Client: The target is the molybdopterin synthase sulfur carrier subunit from Bacteroidota, and the binder is a nanobody, numbered sequentially along its chain.
Target sequence: MKTQKLKILFFGMTAEASGCRELQTDCLPTTGDLQKTLLEKFPLLKTQNFTLAVNEQVVNHGLHPLEAGDEIALLPPFSGG
Starting nanobody, the first baseline: QVQLVESGGGLVQAGGSLRLSCAASGSIADFEAEGWYRQAPGKQRELVATIILGRYTSYADSVKGRFTISRDNAKNTVYLQMNSLKPEDTAVYYCRHALGLSPGSPHYWGQGTQVTVSS

Here is the predicted structure of the unmutated complex.
């Protein structure tokens, strides 16, 4: 149908830094492009460490392709023991 | 205090499957991250799979497509489904539960379960 955007979910300190828990935005080609756009839109995110998940799969690089309708979560980083 | 007990390990032929369970002594509903780690003889412990906030998963490259982590809050149990097992998957597998995502947050380890994959 007409799902033309990305759905962005903000968790933990990223929700405080952005001032919202959910946002829809125009689709962008990659996770790196999205991260750049989000940092420009929400400058307080620049001081935060966070990880992205695309459709509930954590990604750790900026080259993951995105498609309209994708759901992206900004997560606080999880340190393994 | 939460205690974690791993089970489901054992000896299996290459190509086979096992499902590991990590049963908690109490509710895990408030825990924000859970994971499976493994340690092979002579190697450092490595992260195998994580589940964050009960839904966001991550896997080591060596296990992607073969292993699946899941969480069942009603049973206070985290699972690792391991398919297409290889001899290099032989290790002691440990579960870890973290109350929060911060490095200083309380976390708990199980005592481990042995997985041995024969060729």
């Amino acid at each position: 149908m007409k799902t033309q955007k990305l759905k962005i979910l903000f968790f933990g300190m990223t929700a405080e830094a952005s001032g919202c828990r959910e946002l829809q935005t125009d689709c962008l080609p990659t996770t790196g492009d999205l991260q750049k756009t989000l940092l420009e839109k929400f400058p307080l995110l620049k001081t935060q460490n966070f990880t992205l998940a695309v459709n509930e799969q954590v990604v750790n690089h900026g080259l993951h392709p995105l498609e309209a309708g994708d759901e992206i979560a900004l997560l606080p980083p999880f340190s393994g023991g | 205090q939460v205690q974690l007990v791993e089970s489901g390990g054992g000896l299996v032929q290459a190509g086979g499957s096992l499902r590991l369970s990590c049963a908690a002594s109490g509710s895990i509903a408030d825990f924000e991250a859970e994971g499976w780690y493994r340690q092979a003889p002579g190697k450092q412990r490595e992260l195998v799979a994580t589940i964050i906030l009960g839904r966001y998963t991550s896997y080591a490259d060596s296990v992607k497509g073969r292993f699946t982590i899941s969480r069942d809050n009603a049973k206070n149990t985290v699972y690792l489904q391991m398919n297409s097992l290889k001899p290099e998957d032989t290790a002691v597998y440990y579960c870890r539960h973290a109350l929060g995502l911060s490095p200083g947050s309380p976390h708990y380890w199980g005592q481990g379960t042995q997985v041995t994959v024969s060729s």

Consultant: One caution applies to all that follows: the structures and the verdicts on binding are computed, and none of them has been measured in a laboratory.

Client: Take Tyr56His first. Tyr56 is in the nanobody's CDR2, and in the modelled baseline it lies against Phe11, Ala53, Glu56, Ala73 and Leu75 of the target. Would this mutation be a step backward for this binder?

Consultant: Yes, predicted binding worsens by a large margin, so the baseline stays as it is. The model does not settle on a binding arrangement for His56, which leaves no new contacts to read. A likely reason is that histidine is smaller and more polar than tyrosine, a poor exchange where most of the neighbours are nonpolar.

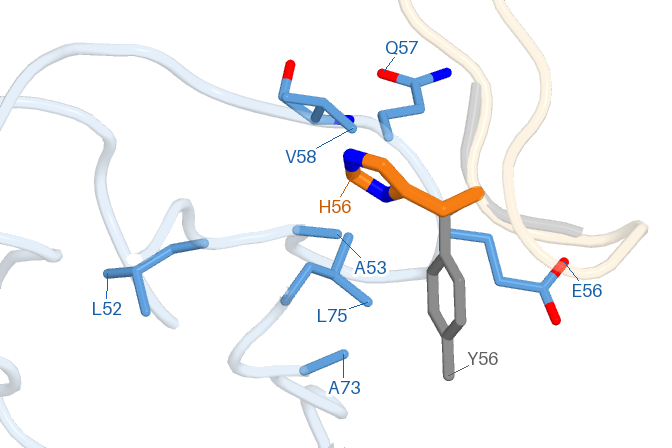
Tyr56His laid onto the earlier design's pose, with the old side chain in gray, the new one in orange and target residues, including Ala53, Glu56, Ala73 and Leu75, in blue. Dashes in these pictures mark polar contacts in a single prediction; the text follows the consensus of the predictions, so the two can differ.

Client: Next is Ala33Arg, in CDR1. The baseline's Ala33 is a small side chain resting against the target's Phe78. Label this variant as gain, loss or neutral with respect to predicted binding.

Consultant: Loss, a plain one, and the baseline is unchanged. Arg33 has no position the model is sure of. Arginine is long and charged, so it probably suits this place beside an aromatic ring less well than a small nonpolar residue does.

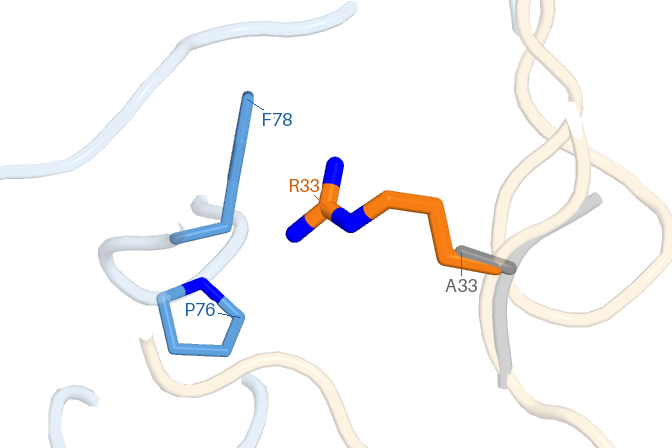
Ala33Arg in close-up, with Pro76 and Phe78 of the target.

Client: Now CDR3, with Leu101Gly. What does the leucine touch at present?

Consultant: Pro76 and Phe78 of the target, both by nonpolar contact.

Client: Then what would you expect the mutation to do to the strength of binding, if anything?

Consultant: Probably nothing; the prediction is about level, and the baseline is kept. Gly101 only grazes the target's Pro76 and Pro77. Glycine has no side chain to replace the leucine's contacts, so those contacts seem to add little to the computed result.

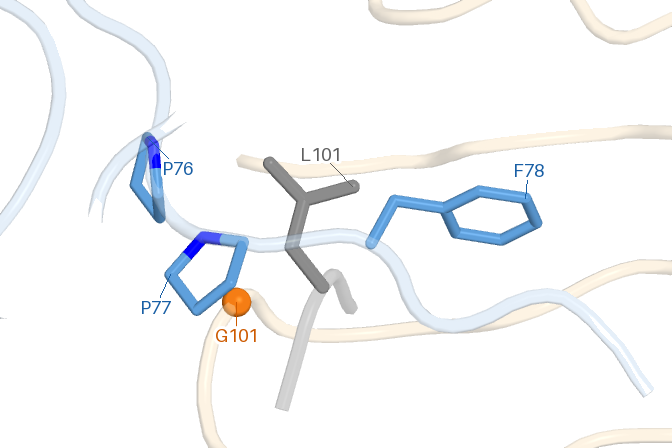
Leu101Gly in close-up, with Pro76, Pro77 and Phe78 of the target.

Client: Thr57Asp goes back to CDR2. Thr57 uses its backbone, not its side chain, to hydrogen-bond with the backbone of the target's Glu56 and Val58. Weaker or stronger: the binder with this mutation?

Consultant: Weaker, by a large predicted margin, so the baseline holds. The model gives no dependable placement for Asp57. The new negative charge would come close to the target's Glu56, also negative, and repulsion between them is a reasonable inference.

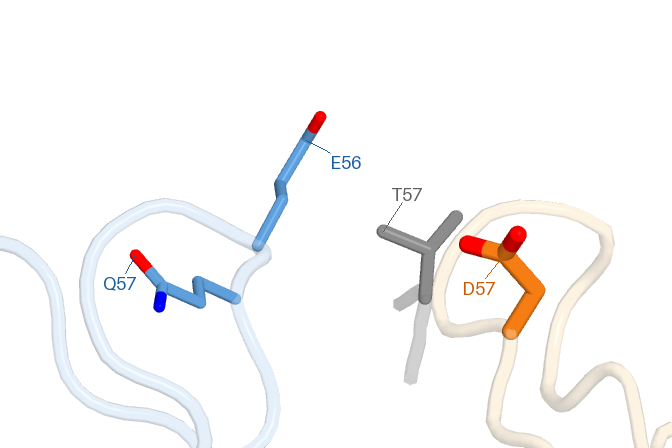
Thr57Asp in close-up, with Glu56 and Gln57 of the target.

Client: Arg96Leu is in CDR3, where Arg96 lies against the target's Phe78. Does the variant lose or gain predicted affinity relative to the baseline?

Consultant: It loses affinity, and the predicted drop is large. The baseline does not change. No trustworthy pose comes with Leu96. The mutation removes a positive charge, which may matter here, although the baseline's listed contacts show no charged partner for Arg96.

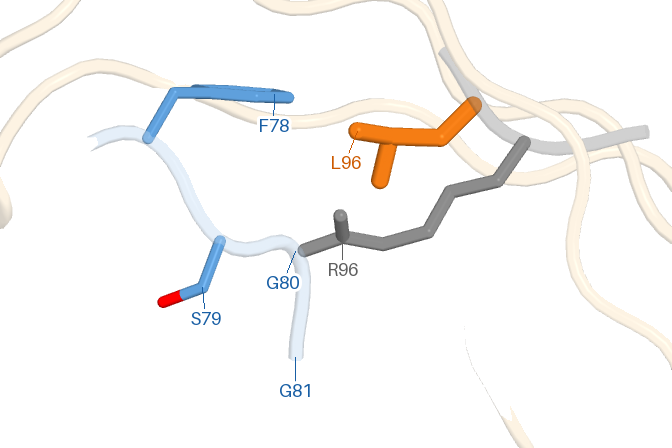
Arg96Leu in close-up, with Phe78, Ser79, Gly80 and Gly81 of the target.

Client: I'm tempted to drop Leu53Gly from the panel. Leu53 is a CDR2 residue in contact with the target's Phe11. Would dropping it mean missing a better binder?

Consultant: No, drop it; predicted binding declines plainly, and the baseline remains. The model is unsure how the Gly53 variant would sit. Glycine offers no side chain to cover Phe11, which probably costs nonpolar contact.

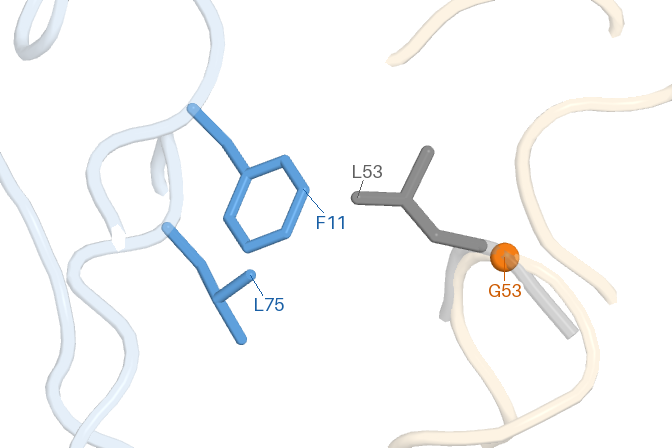
Leu53Gly laid onto the earlier design's pose, with Phe11 and Leu75 of the target.

Client: Ser58Ala is also in CDR2. Ser58 sits against the target's Val58. Would the mutation be a step backward?

Consultant: No, a step forward: predicted binding improves, and Ala58 enters the baseline. Ala58 keeps the contact with Val58, while Thr50 and Ala98 of the binder lose theirs with the target's Phe78. The contact list therefore doesn't explain the gain. One possibility is that alanine, lacking serine's polar hydroxyl, is a better match for a nonpolar valine.

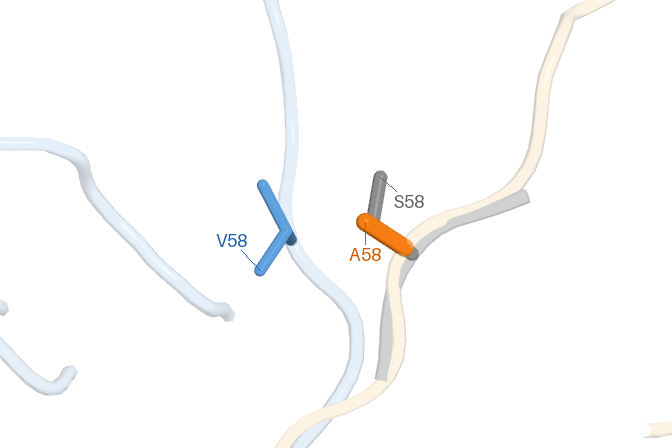
Ser58Ala in close-up, with Val58 of the target.

Client: The next step joins two mutations, Leu53Ile/Leu101Ser. In the new baseline Leu53 still meets the target's Phe11, and Leu101 still meets Pro76 and Phe78. Gain, loss or neutral?

Consultant: Loss, a plain one in the prediction, so neither mutation is carried forward. Ile53 keeps its contact with Phe11, Ser101 only skims Pro77 and Phe78, and the binder's Ile52 picks up the target's Leu75. Serine is smaller and more polar than leucine, which may hurt, but the two mutations come together and the loss can't be assigned to either.

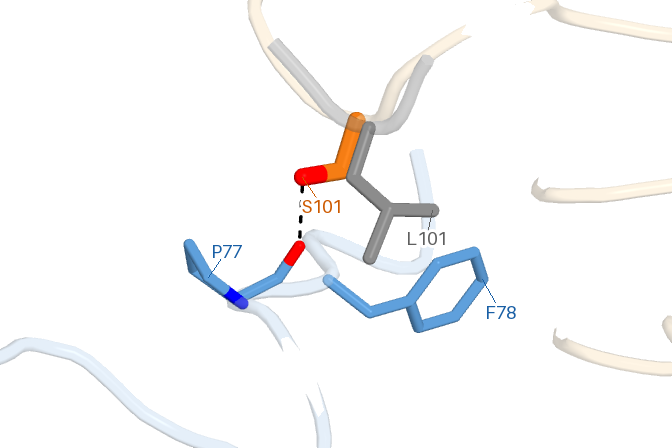
Leu101Ser from the Leu53Ile/Leu101Ser pair, with the old binder laid onto the new pose and the target's Pro77 and Phe78 shown.

Client: Position 53 again, alone this time: Leu53His, with the leucine against the target's Phe11 as before. What would you expect it to do to the strength of binding, if anything?

Consultant: Probably weaken it, and by a lot. The baseline keeps Leu53. The model finds no arrangement for His53 that it can stand behind. Histidine is more polar than leucine, so it is likely a worse partner for Phe11.

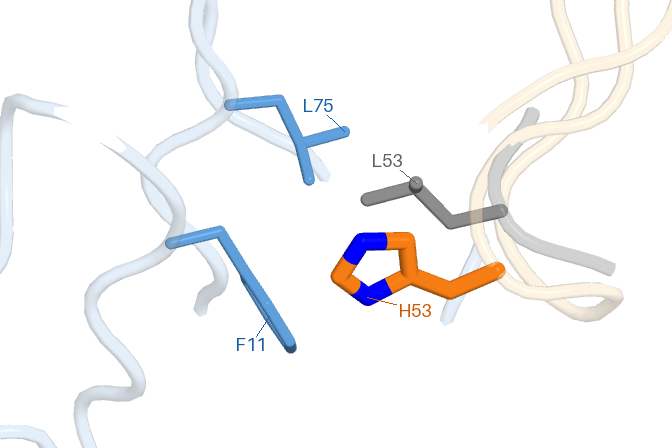
Leu53His in close-up, with Phe11 and Leu75 of the target.

Client: Ile52Lys is next door in CDR2. Ile52 touches the target's Phe78 in the current baseline. Weaker or stronger?

Consultant: Weaker, with a large predicted loss, and the baseline stands. Where Lys52 would go is left unresolved. A charged side chain replaces a nonpolar one in a largely nonpolar neighbourhood, which is the probable cause.

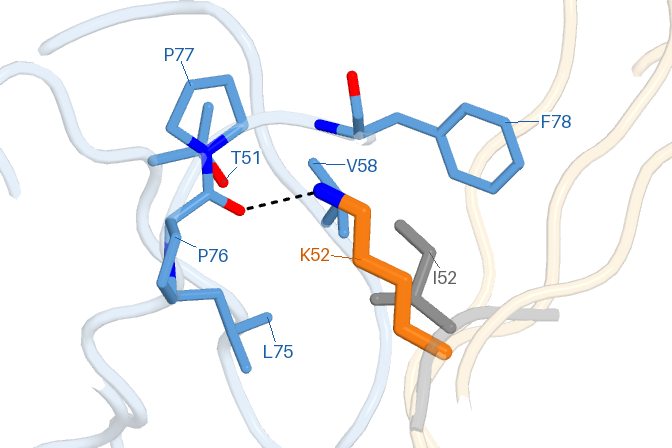
Ile52Lys in close-up, with target residues including Leu75, Pro76, Pro77 and Phe78.

Client: Back to position 56 with Tyr56Thr. The tyrosine still spans Phe11, Ala53, Glu56, Ala73 and Leu75 of the target. Does the variant lose or gain predicted affinity relative to the baseline?

Consultant: It loses affinity, again by a large predicted margin, so Tyr56 stays. No reliable pose emerges for Thr56. Threonine is much smaller and has no aromatic ring, so it probably can't cover the same surface.

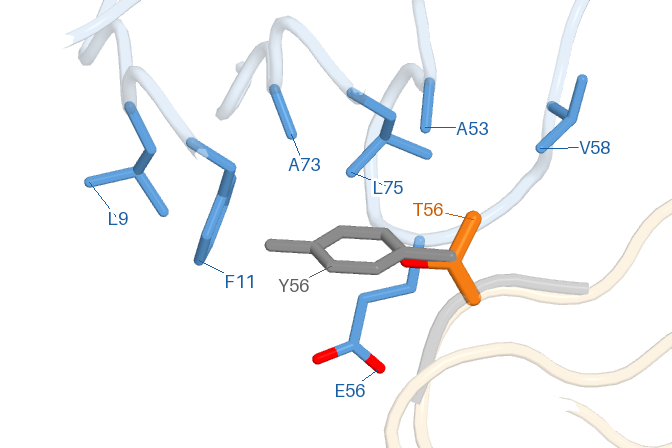
Tyr56Thr laid onto the earlier design's pose, with target residues including Phe11, Ala53, Glu56, Ala73 and Leu75.

Client: At the same position, with the same tyrosine contacts, there is Tyr56Phe. I'm tempted to drop it from the panel. Would that mean missing a better binder?

Consultant: Yes, keep it; it is predicted to bind better, and Phe56 joins Ala58 in the baseline. Phe56 touches the same five target residues as the tyrosine did. The only chemical difference is the lost hydroxyl, so a less polar ring probably suits these mostly nonpolar neighbours.

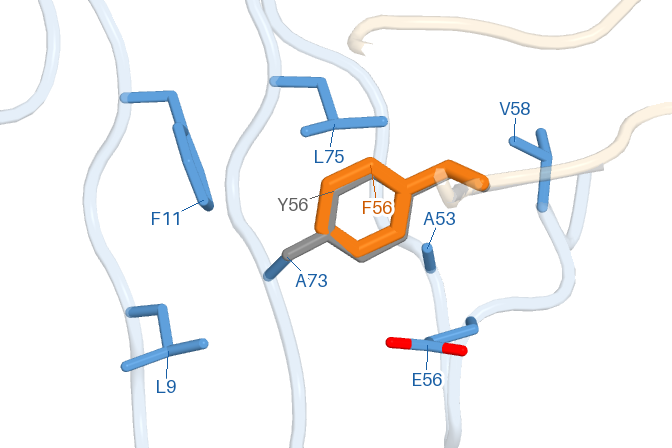
Tyr56Phe in close-up, with target residues including Phe11, Ala53, Glu56, Ala73 and Leu75.

Client: Thr57Ser, then. Thr57 still makes its backbone hydrogen bonds with the target's Glu56 and Val58. Would this be a step backward?

Consultant: No, more like standing still: predicted binding is about the same, and the baseline keeps Thr57. Ser57 makes the same backbone hydrogen bonds. Serine is also small, uncharged and polar, so little changes chemically.

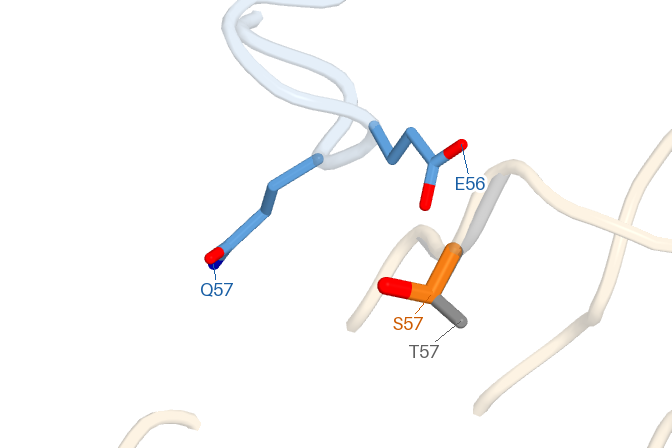
Thr57Ser in close-up, with Glu56 and Gln57 of the target.

Client: Phe56Glu puts an acid where the baseline now has phenylalanine, which touches Phe11, Ala53, Glu56, Ala73 and Leu75 of the target. Gain, loss or neutral?

Consultant: Loss, and a large one by prediction. Phe56 remains in the baseline. The model can't say with any assurance how Glu56 of the binder would sit. It swaps a nonpolar ring for a negative charge beside the target's own Glu56, and both changes look unfavourable.

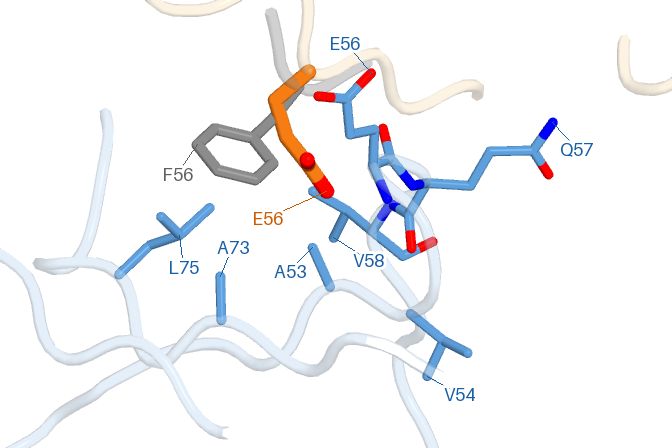
Phe56Glu laid onto the earlier design's pose, with target residues including Ala53, Glu56, Ala73 and Leu75.

Client: Another pair: Ile52Leu/Thr57Lys. Ile52 touches the target's Phe78, and Thr57 holds Glu56 and Val58 through its backbone. What would you expect the pair to do to the strength of binding, if anything?

Consultant: Probably strengthen it, so both mutations enter the baseline. Leu52 keeps the contact with Phe78, Lys57 keeps the backbone hydrogen bonds, and the binder's Ala33 regains contact with Phe78. Lysine's positive charge may be welcome near the target's Glu56, but nothing here separates its effect from that of Leu52.

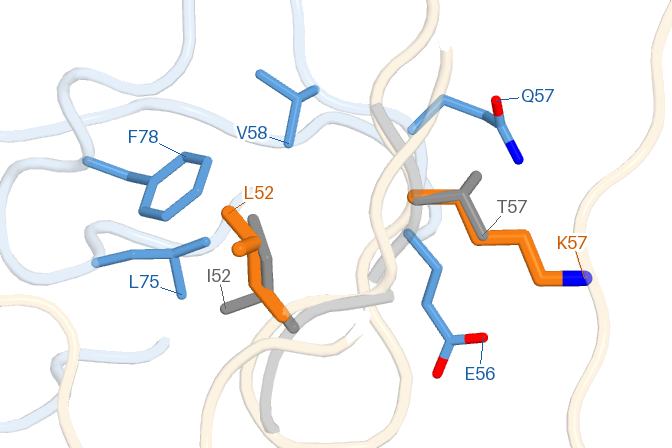
Ile52Leu/Thr57Lys in close-up, with Glu56, Gln57, Val58, Leu75 and Phe78 of the target.

Client: Arg96Phe returns to CDR3. In the present baseline Arg96 has only a marginal contact with the target's Phe78. Weaker or stronger?

Consultant: Weaker, plainly so in the prediction, and the baseline keeps Arg96. Yet Phe96 lies more fully against Phe78, and the side chain of the binder's Tyr37 gains a hydrogen bond to the backbone of the target's Gly81. The added contacts don't explain the loss. As with Arg96Leu, a positive charge disappears, which may be part of it.

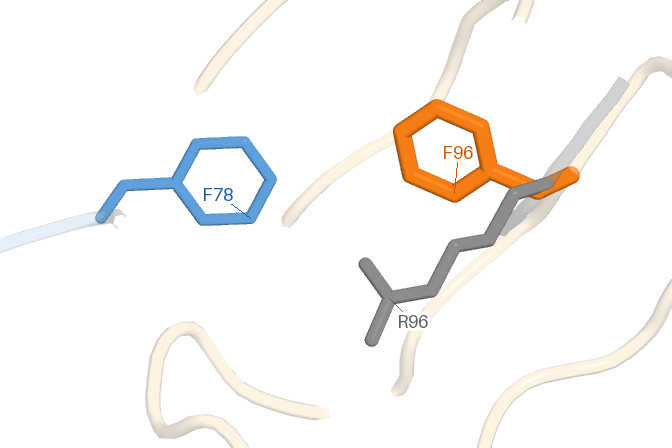
Arg96Phe in close-up, with Phe78 of the target.

Client: Which design is the overall best, then?

Consultant: The present baseline, which carries Ile52Leu, Tyr56Phe, Thr57Lys and Ser58Ala. It is predicted to bind far better than the starting nanobody.
Final nanobody: QVQLVESGGGLVQAGGSLRLSCAASGSIADFEAEGWYRQAPGKQRELVATILLGRFKAYADSVKGRFTISRDNAKNTVYLQMNSLKPEDTAVYYCRHALGLSPGSPHYWGQGTQVTVSS

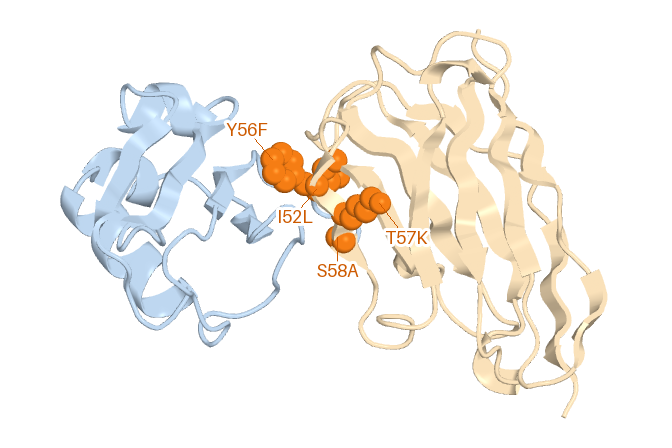
The whole final complex, with the target in pale blue, the binder in pale orange and the side chains that differ from the start as orange spheres.

Client: What does this target want from a binder?

Consultant: Mostly, the predictions favor a nonpolar CDR2 with charge placed carefully around it. Position 56 is the clearest case. It wants a large aromatic side chain against the target's Phe11, Ala53, Ala73 and Leu75, with phenylalanine ahead of tyrosine; histidine, threonine and glutamate all fare far worse. Position 53 favors leucine against Phe11, and glycine and histidine should be avoided. Isoleucine there is unresolved, since it was tried only alongside Ser101.

Client: And the rest of CDR2?

Consultant: Position 52 wants a nonpolar side chain facing Phe78, and lysine is to be avoided. Leucine is in the best design, but its own contribution is unproven. Position 57 holds the target through its backbone. Serine does as well as threonine there, aspartate is a poor choice, and lysine is acceptable at least in company with Leu52. Position 58 favors alanine over serine against Val58. Arg55 forms modelled salt bridges with the target's Glu56 and Glu71; no replacement was tried, so keeping it is prudent rather than tested.

Client: Outside CDR2?

Consultant: Position 33 favors small alanine over arginine. Position 96 favors arginine over leucine or phenylalanine, for reasons the contacts leave unclear. Position 101 looks more forgiving: its leucine touches Pro76 and Phe78, yet glycine was predicted to do about as well in the starting design. The broader lesson is to match the nonpolar patch with nonpolar side chains, keep negative charge away from the target's Glu56, and not assume that more contact means better predicted binding.